Scientist: Which surface of the target, the protein component of cyanobacterial ribonuclease P, does the binder cover?
Target: MALPKANRLKSRHDFQAVFREGLRRNSSHFTLRALKPSSAKKSSLDTAAKTQPADDVQDIPSTLIGVSISTKVSKRAVVRNRIKRQITAAMQQLLPRLAPGWKLVVIVKPTAAESKCGSQQFLQELEQLLAQTEVLHGHS
Starting binder: SFFLDLVFEDDEELIDGVVEFLVRAKEAGETDPDEVLDEMRRMFERGLGEELAARFYSLIAEFVRPYLSGEIELSEEDLREHLEFTLQRVRDDN

The predicted pose of the binder on its target:
């Protein structure tokens, strides 16, 4: 249910960068803020990793995800927590298809509380939204 | 309880008021960023009390200062989104 710790957006520096520089894309129930990976990592990949064995320690950074649900969506914590769980479950299913190194914030619109959408509908909507930012792999 | 309801309403009113204040201060262009940040901190104190306001301010001031000084450009939406996300984190950590 909860995202793996490696995928949680927690650092102040990281979420400040998302809100300062991140791309913005909208759907019916969400706004996605998405910050592309640093170009320094692309340069590292270009220079052929075998030449400098300790250059990239190991793991390319996992994509980090945060969820934002203000009280404008619902004043009832039980409702906000349910929506957060639905979004987290959807993002968990999408994780294997996300390019590494992105920083994402999913911002919930008030319309999400007015809708009777289930987890499958949120999953489909989030998938389409992510596809607009090239964070989803499998399409050029 | 009604006190808990006022906290929920105060948060949205606080965020709206702070965003409007910051946008107007930026548009005026002649306001010392330190004075603007001091007033923002006092707004946080009025809406959240001293303890939560101090935590919220410590997370937000570094983001807002470059906007006020003109080093970066932020939309009203950027400000609102960041303030809402950060306040959520401050309250969740309580």
């Amino acid at each position: 249910m909860a995202l793996p710790k490696a995928n949680r957006l927690k650092s102040r520096h990281d979420f400040q960068a998302v809100f300062r520089e991140g791309l913005r894309r909208n759907s019916s129930h969400f706004t996605l803020r998405a910050l592309k990976p640093s170009s320094a990592k692309k340069s590292s990949l270009d220079t052929a990793a075998k030449t400098q064995p300790a250059d990239d320690v190991q793991d390319i950074p996992s994509t980090l995800i945060g969820v934002s649900i203000s009280t404008k969506v619902s004043k009832r914590a039980v409702v906000r927590n349910r929506i957060k769980r639905q979004i987290t479950a959807a993002m968990q299913q999408l994780l294997p298809r996300l390019a590494p190194g992105w920083k994402l914030v999913v911002i919930v619109k008030p319309t999400a509380a007015e809708s009777k959408c289930g987890s499958q509908q949120f999953l489909q909507e989030l998938e389409q939204l992510l596809a607009q930012t090239e964070v989803l792999h499998g399409h050029s | 309880s009604f006190f808990l309801d006022l906290v929920f309403e105060d948060d949205e009113e606080l965020i709206d008021g702070v965003v409007e204040f910051l946008v107007r201060a930026k548009e005026a262009g002649e306001t010392d960023p330190d004075e603007v940040l001091d007033e923002m901190r006092r707004m946080f104190e009025r809406g959240l009390g001293e303890e939560l306001a101090a935590r919220f301010y410590s997370l937000i001031a570094e983001f807002v200062r470059p906007y006020l000084s003109g080093e970066i450009e932020l939309s009203e939406e950027d400000l609102r989104e960041h303030l809402e996300f950060t306040l959520q984190r401050v309250r969740d950590d309580n």

Colleague: A basic face with a hydrophobic patch. Binder helices 4 and 5 lie across the target's F15 and F19, which are flanked by its R12, R20, R24, R33 and K72. All structures and binding outcomes here are computed, with none tested by experiment.

Scientist: Does a candidate with the binder mutations L59I and E62R improve on the start?

Colleague: No, it's a large predicted step backward, with no reliable placement on the target. In helix 4, L59 rests against target R12 and E62 grazes it. An arginine there may be repelled.

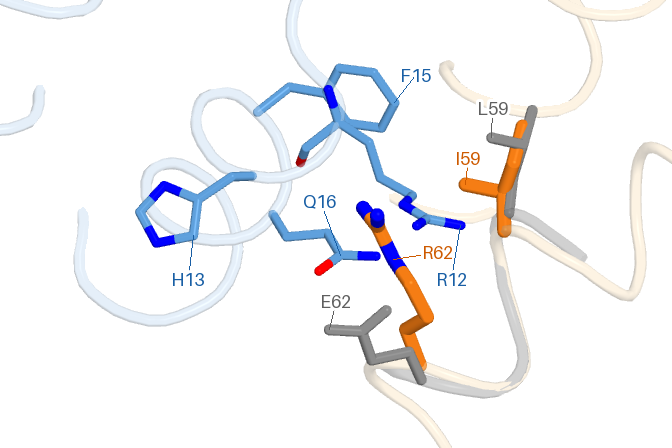
L59I and E62R overlaid on the parent's pose near target R12 and Q16, with old side chains gray, new ones orange and target residues blue. These views use one predicted model apiece and draw its polar contacts as dashes; the description keeps to bonds found in a majority of the models.

Scientist: Would E77W with F85A disrupt binding?

Colleague: Yes, severely in the prediction, which finds no dependable pose. In helix 5, E77 pairs with target R24, while F85 nestles against target F15, F19, S68 and V105. Losing either the charge or the ring could be responsible.

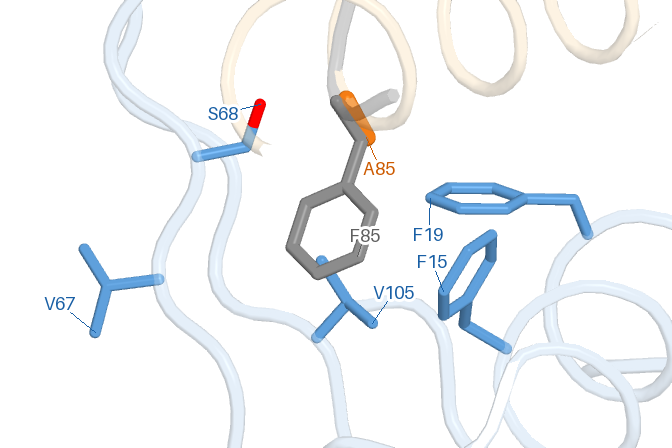
F85A overlaid on the parent's pose near target F15, F19 and V105.

Scientist: Is binding preserved with R80Y and E84R?

Colleague: No, predicted binding falls sharply and the pose is uncertain. Replacing R80 removes a positive charge near target K72, but E84R turns a salt bridge with that lysine into likely repulsion.

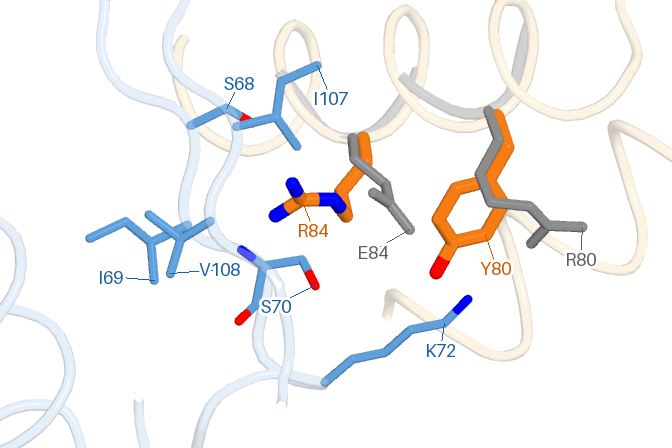
R80Y and E84R overlaid on the parent's pose near target S70 and K72.

Scientist: Are L74P and R80F an improvement?

Colleague: No, they're predicted to be far worse, without a settled pose. L74 leans on target R20, and proline may distort its loop. R80 again gives way to a ring near target K72, so that change is also suspect.

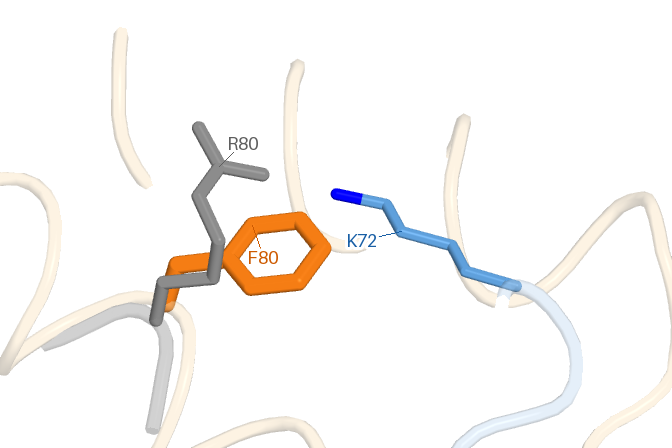
R80F overlaid on the parent's pose beside target K72.

Scientist: Would H82Y with R89Y disrupt binding?

Colleague: No, they enhance predicted binding, and this candidate becomes the parent. Y82 keeps histidine's contacts with target F15, Q16 and F19 and adds a hydrogen bond to Q16. Y89 gives up arginine's hold on target K10 but stays against F15. Binder E62 also engages Q16 and R20, while S58 and L59 lose backbone hydrogen bonds. Tyrosines plausibly suit this aromatic patch, though neither earns the credit alone.

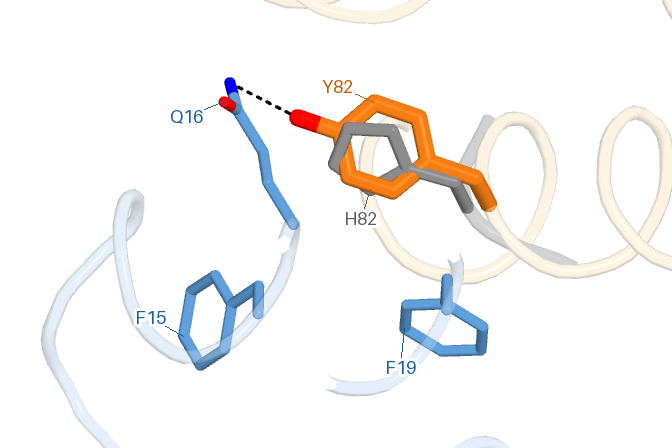
H82Y beside target F15, Q16 and F19.

Scientist: Does binding survive F85L with Q88K?

Colleague: No, it's expected to drop steeply, and no convincing pose emerges. Leucine may fill F85's hydrophobic site poorly, and lysine replaces a glutamine that hydrogen-bonds to the target backbone at V67 and I69.

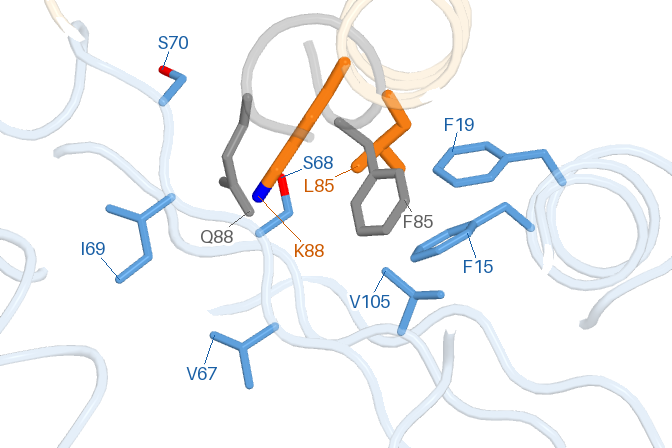
F85L and Q88K near target F15, F19, V67 and I69.

Scientist: Do D78Y and Q88R beat the parent?

Colleague: No, they're a major predicted setback, with the placement unresolved. Tyrosine cannot make D78's salt bridges to target R24 and R33, and arginine brings more positive charge to a basic surface.

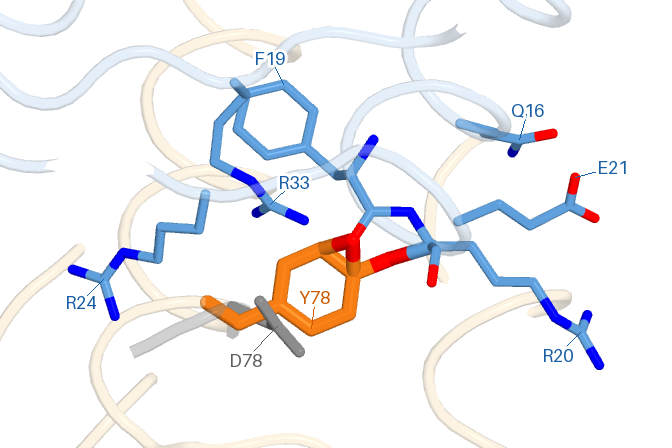
D78Y near target R24 and R33.

Scientist: Would L59F with E62D disturb binding?

Colleague: No, predicted binding looks undisturbed, and the parent stays. F59 reaches target F15 as well as R12. D62 retains glutamate's salt bridge to R12 and hydrogen bond to Q16, but lies less snugly against Q16. Small gains and losses may cancel.

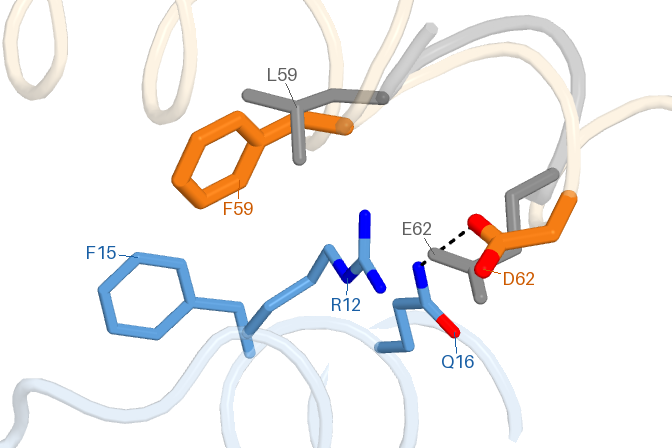
L59F and E62D beside target R12, F15 and Q16.

Scientist: Is binding preserved with D78F and Y82F?

Colleague: No, it's greatly reduced in the model. F78 touches target F19 but forfeits the salt bridges to R24 and R33. F82 keeps the ring contacts without the hydrogen bond to target Q16. The added hydrophobic contact apparently cannot repay the polar losses.

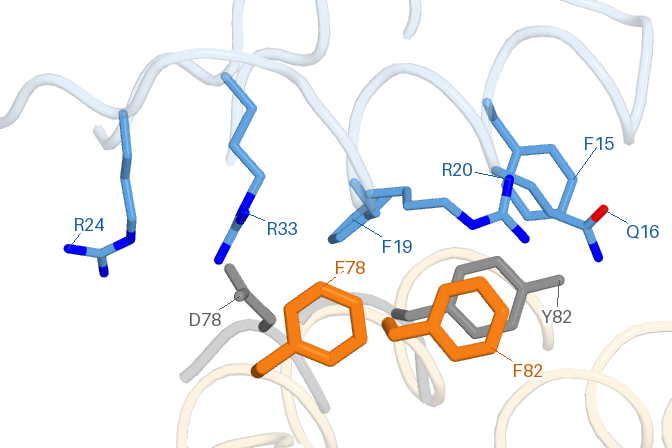
D78F and Y82F near target Q16, F19, R24 and R33.

Scientist: Is E12R with E81D an improvement?

Colleague: No, it's predicted to be much worse. The shorter D81 still reaches target R24 but loses R33. In helix 2, the binder's new arginine still touches target K72, now with a like charge. Both changes probably weaken the electrostatic match.

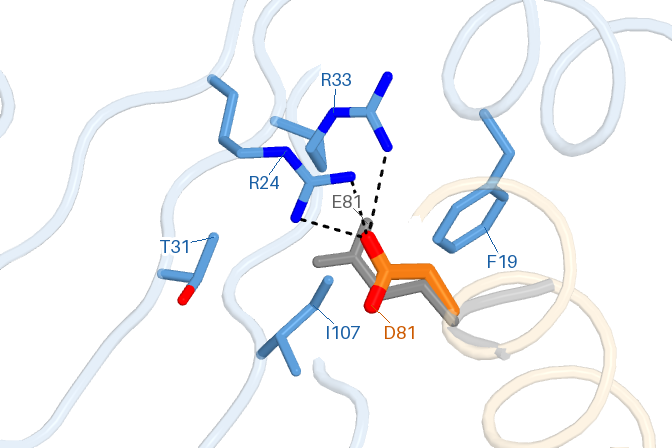
E81D near target F19, R24 and R33.

Scientist: Would E81W with Y89D disrupt binding?

Colleague: Yes, heavily by prediction, leaving no trustworthy pose. E81 fits against target F19 and I107 while pairing with R24 and R33, a double role tryptophan cannot fill. Aspartate also removes Y89's ring from target F15.

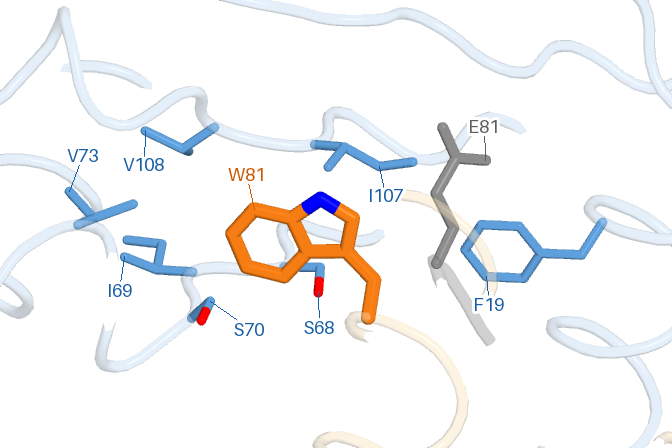
E81W near target F19 and I107.

Scientist: Does binding hold with L59Y and T86I?

Colleague: It's preserved and improved in the prediction, making this candidate the parent. Y59 extends leucine's contact with target R12 to F15, and I86 meets F15 where threonine has no lasting contact. Binder S58 gains a hydrogen bond to R12, while Y82 loses its bond to Q16. Enclosing F15 more fully may explain the pair's gain.

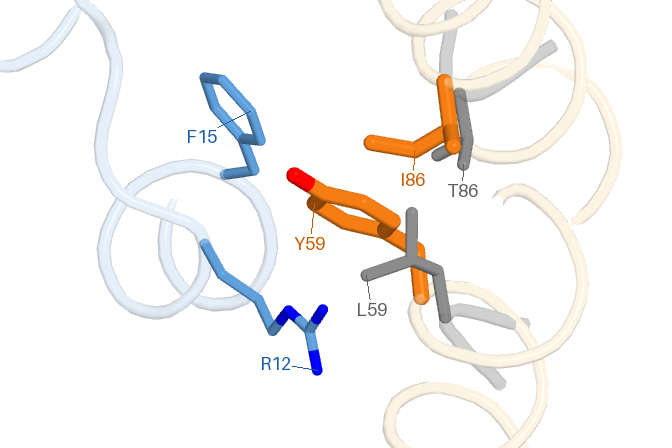
L59Y and T86I beside target R12 and F15.

Scientist: Do E12M and Q88E improve on that?

Colleague: No, they're predicted to be on par, so the parent is kept. M12 still touches target K72 but loses a hydrogen bond to its backbone. E88 shifts its hydrogen bond from target V67 to I69 and pairs with K84, perhaps compensating.

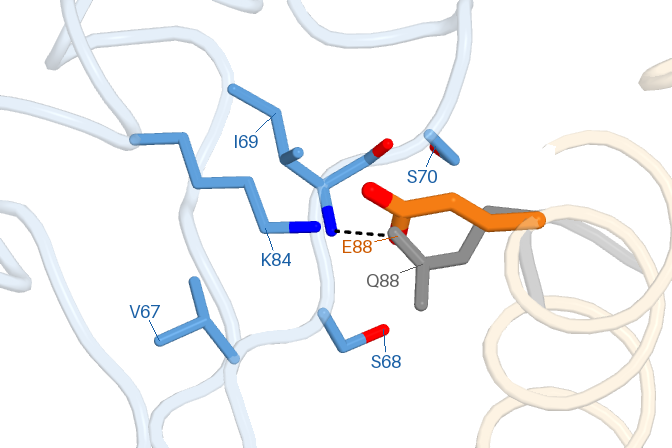
Q88E near target V67, I69 and K84.

Scientist: Would P66Y with D78W disrupt binding?

Colleague: Yes, the predicted loss is large. Position 66 only skims target R20 either way. W78 lies against target R24 and R33 without aspartate's salt bridges, and binder S58 and E62 lose their bonds to R12. Those arginines seem to prefer an acid to a ring.

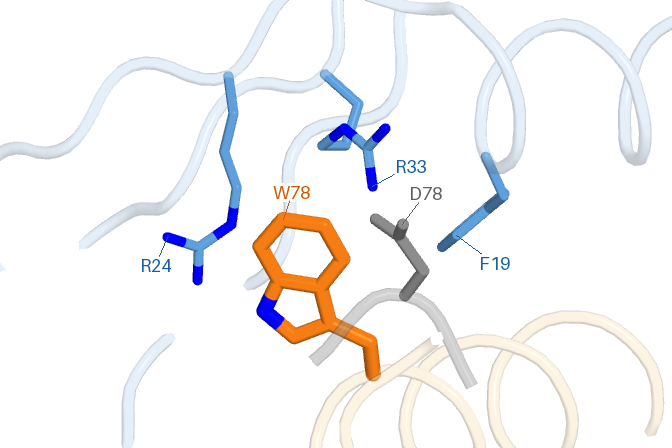
D78W beside target F19, R24 and R33.

Scientist: Is binding preserved with E62K and E77D?

Colleague: No, predicted binding is reduced. K62 abandons glutamate's contacts with target R12, Q16 and R20, and the shorter D77 scarcely reaches R24. Binder F63 also slips off F19 and R20. Both charge and reach appear to matter.

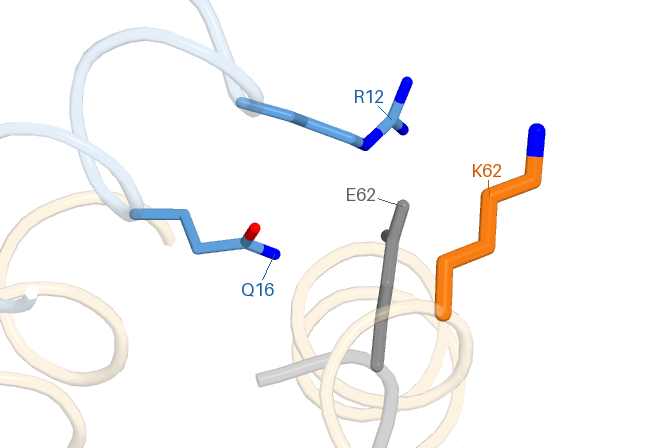
E62K near target R12 and Q16.

Scientist: Are Y59A and L74F an improvement?

Colleague: No, they're a predicted step backward. F74 adds target F19 to its contact with R20, but A59 loses F15, and binder S58 and E62 let go of R12. Tyrosine may help brace those neighbors.

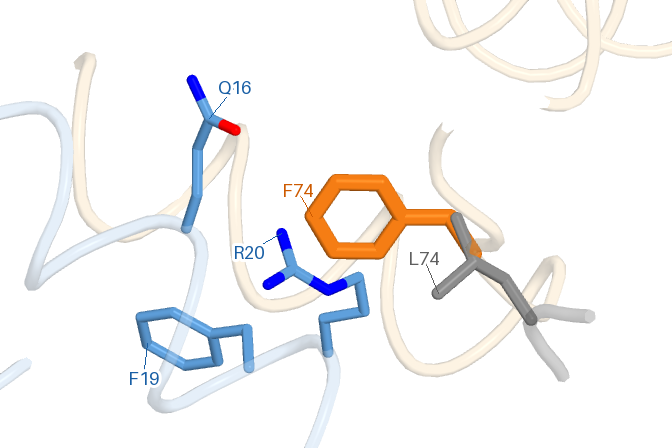
L74F beside target Q16, F19 and R20.

Scientist: Would E62K with E81Y disrupt binding?

Colleague: Yes, drastically in the model, which cannot place the binder with confidence. The mutations remove the acids serving target R12, R24 and R33, probably loosening both helices at once.

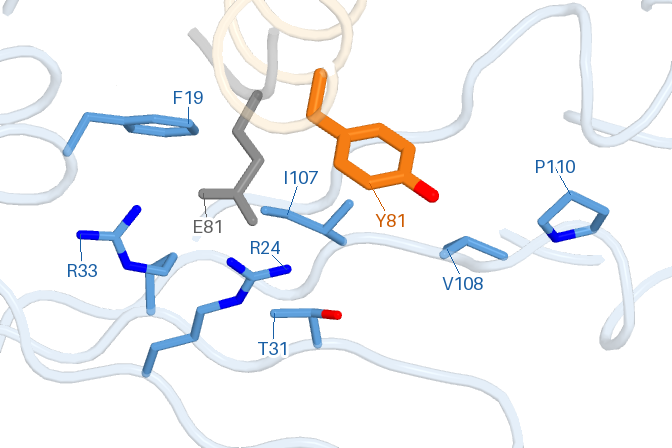
E81Y near target F19, R24 and R33.

Scientist: Is binding retained with F63R and Q88H?

Colleague: No, it's predicted to fall a long way, with the pose in doubt. F63 sits against target Q16, F19 and R20, where arginine would likely meet repulsion. Histidine may also miss Q88's hydrogen bond to the target backbone.

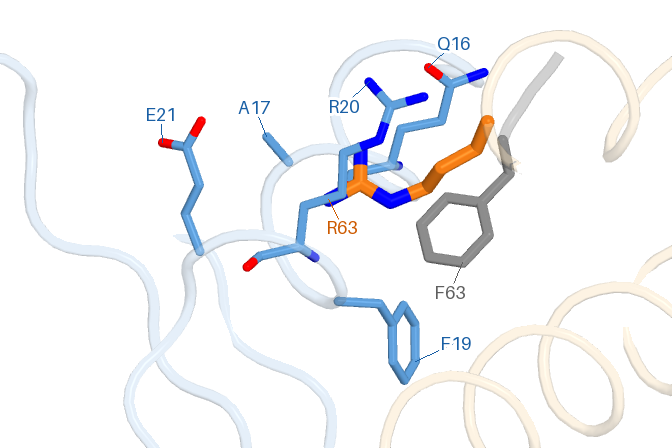
F63R overlaid on the parent's pose near target Q16, F19 and R20.

Scientist: Do E84K and Y89I beat the parent?

Colleague: No, they're expected to be far worse. I89 still contacts target F15, but K84 faces target K72 with a like charge in place of a salt bridge. Binder E62 also loses its pairing with R12. The charge reversal is the likelier cause, though it isn't isolated.

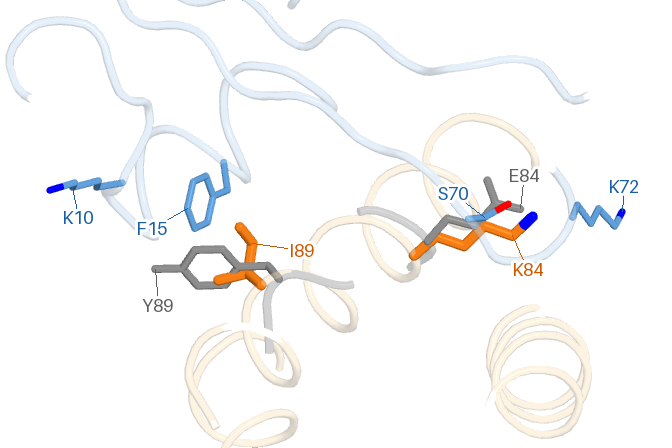
E84K and Y89I near target F15, S70 and K72.

Scientist: Which design comes out best overall?

Colleague: The one carrying L59Y, H82Y, T86I and R89Y. Its predicted binding is far better than the start's, and its modeled interface is confident.
Final binder: SFFLDLVFEDDEELIDGVVEFLVRAKEAGETDPDEVLDEMRRMFERGLGEELAARFYSYIAEFVRPYLSGEIELSEEDLREYLEFILQYVRDDN

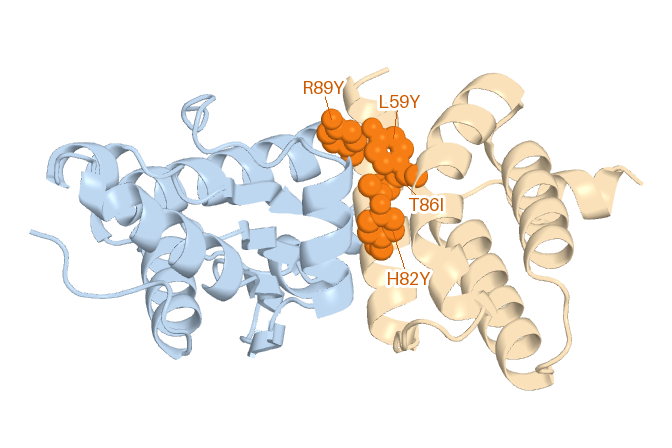
The final complex, with the target pale blue, the binder pale orange and side chains that differ from the start as orange spheres.

Scientist: So what does this target want from a binder?

Colleague: The predictions favor a hydrophobic center ringed by acids. Around target F15 and F19, that means aromatic side chains at binder positions 59, 63, 82, 85 and 89, with isoleucine at 86. At the rim, they favor binder E62 or D62 for target R12, binder E77, D78 and E81 for target R24 and R33, and binder E84 for target K72. Position 88 takes glutamine or glutamate to bond with the target backbone.

They disfavor positive charge at 62, 63, 84 or 88, rings replacing the acids at 77, 78 or 81, shorter acids at 77 or 81, and smaller side chains at 59 or 85. Because every candidate changes two residues, each preference is an inference from paired mutations.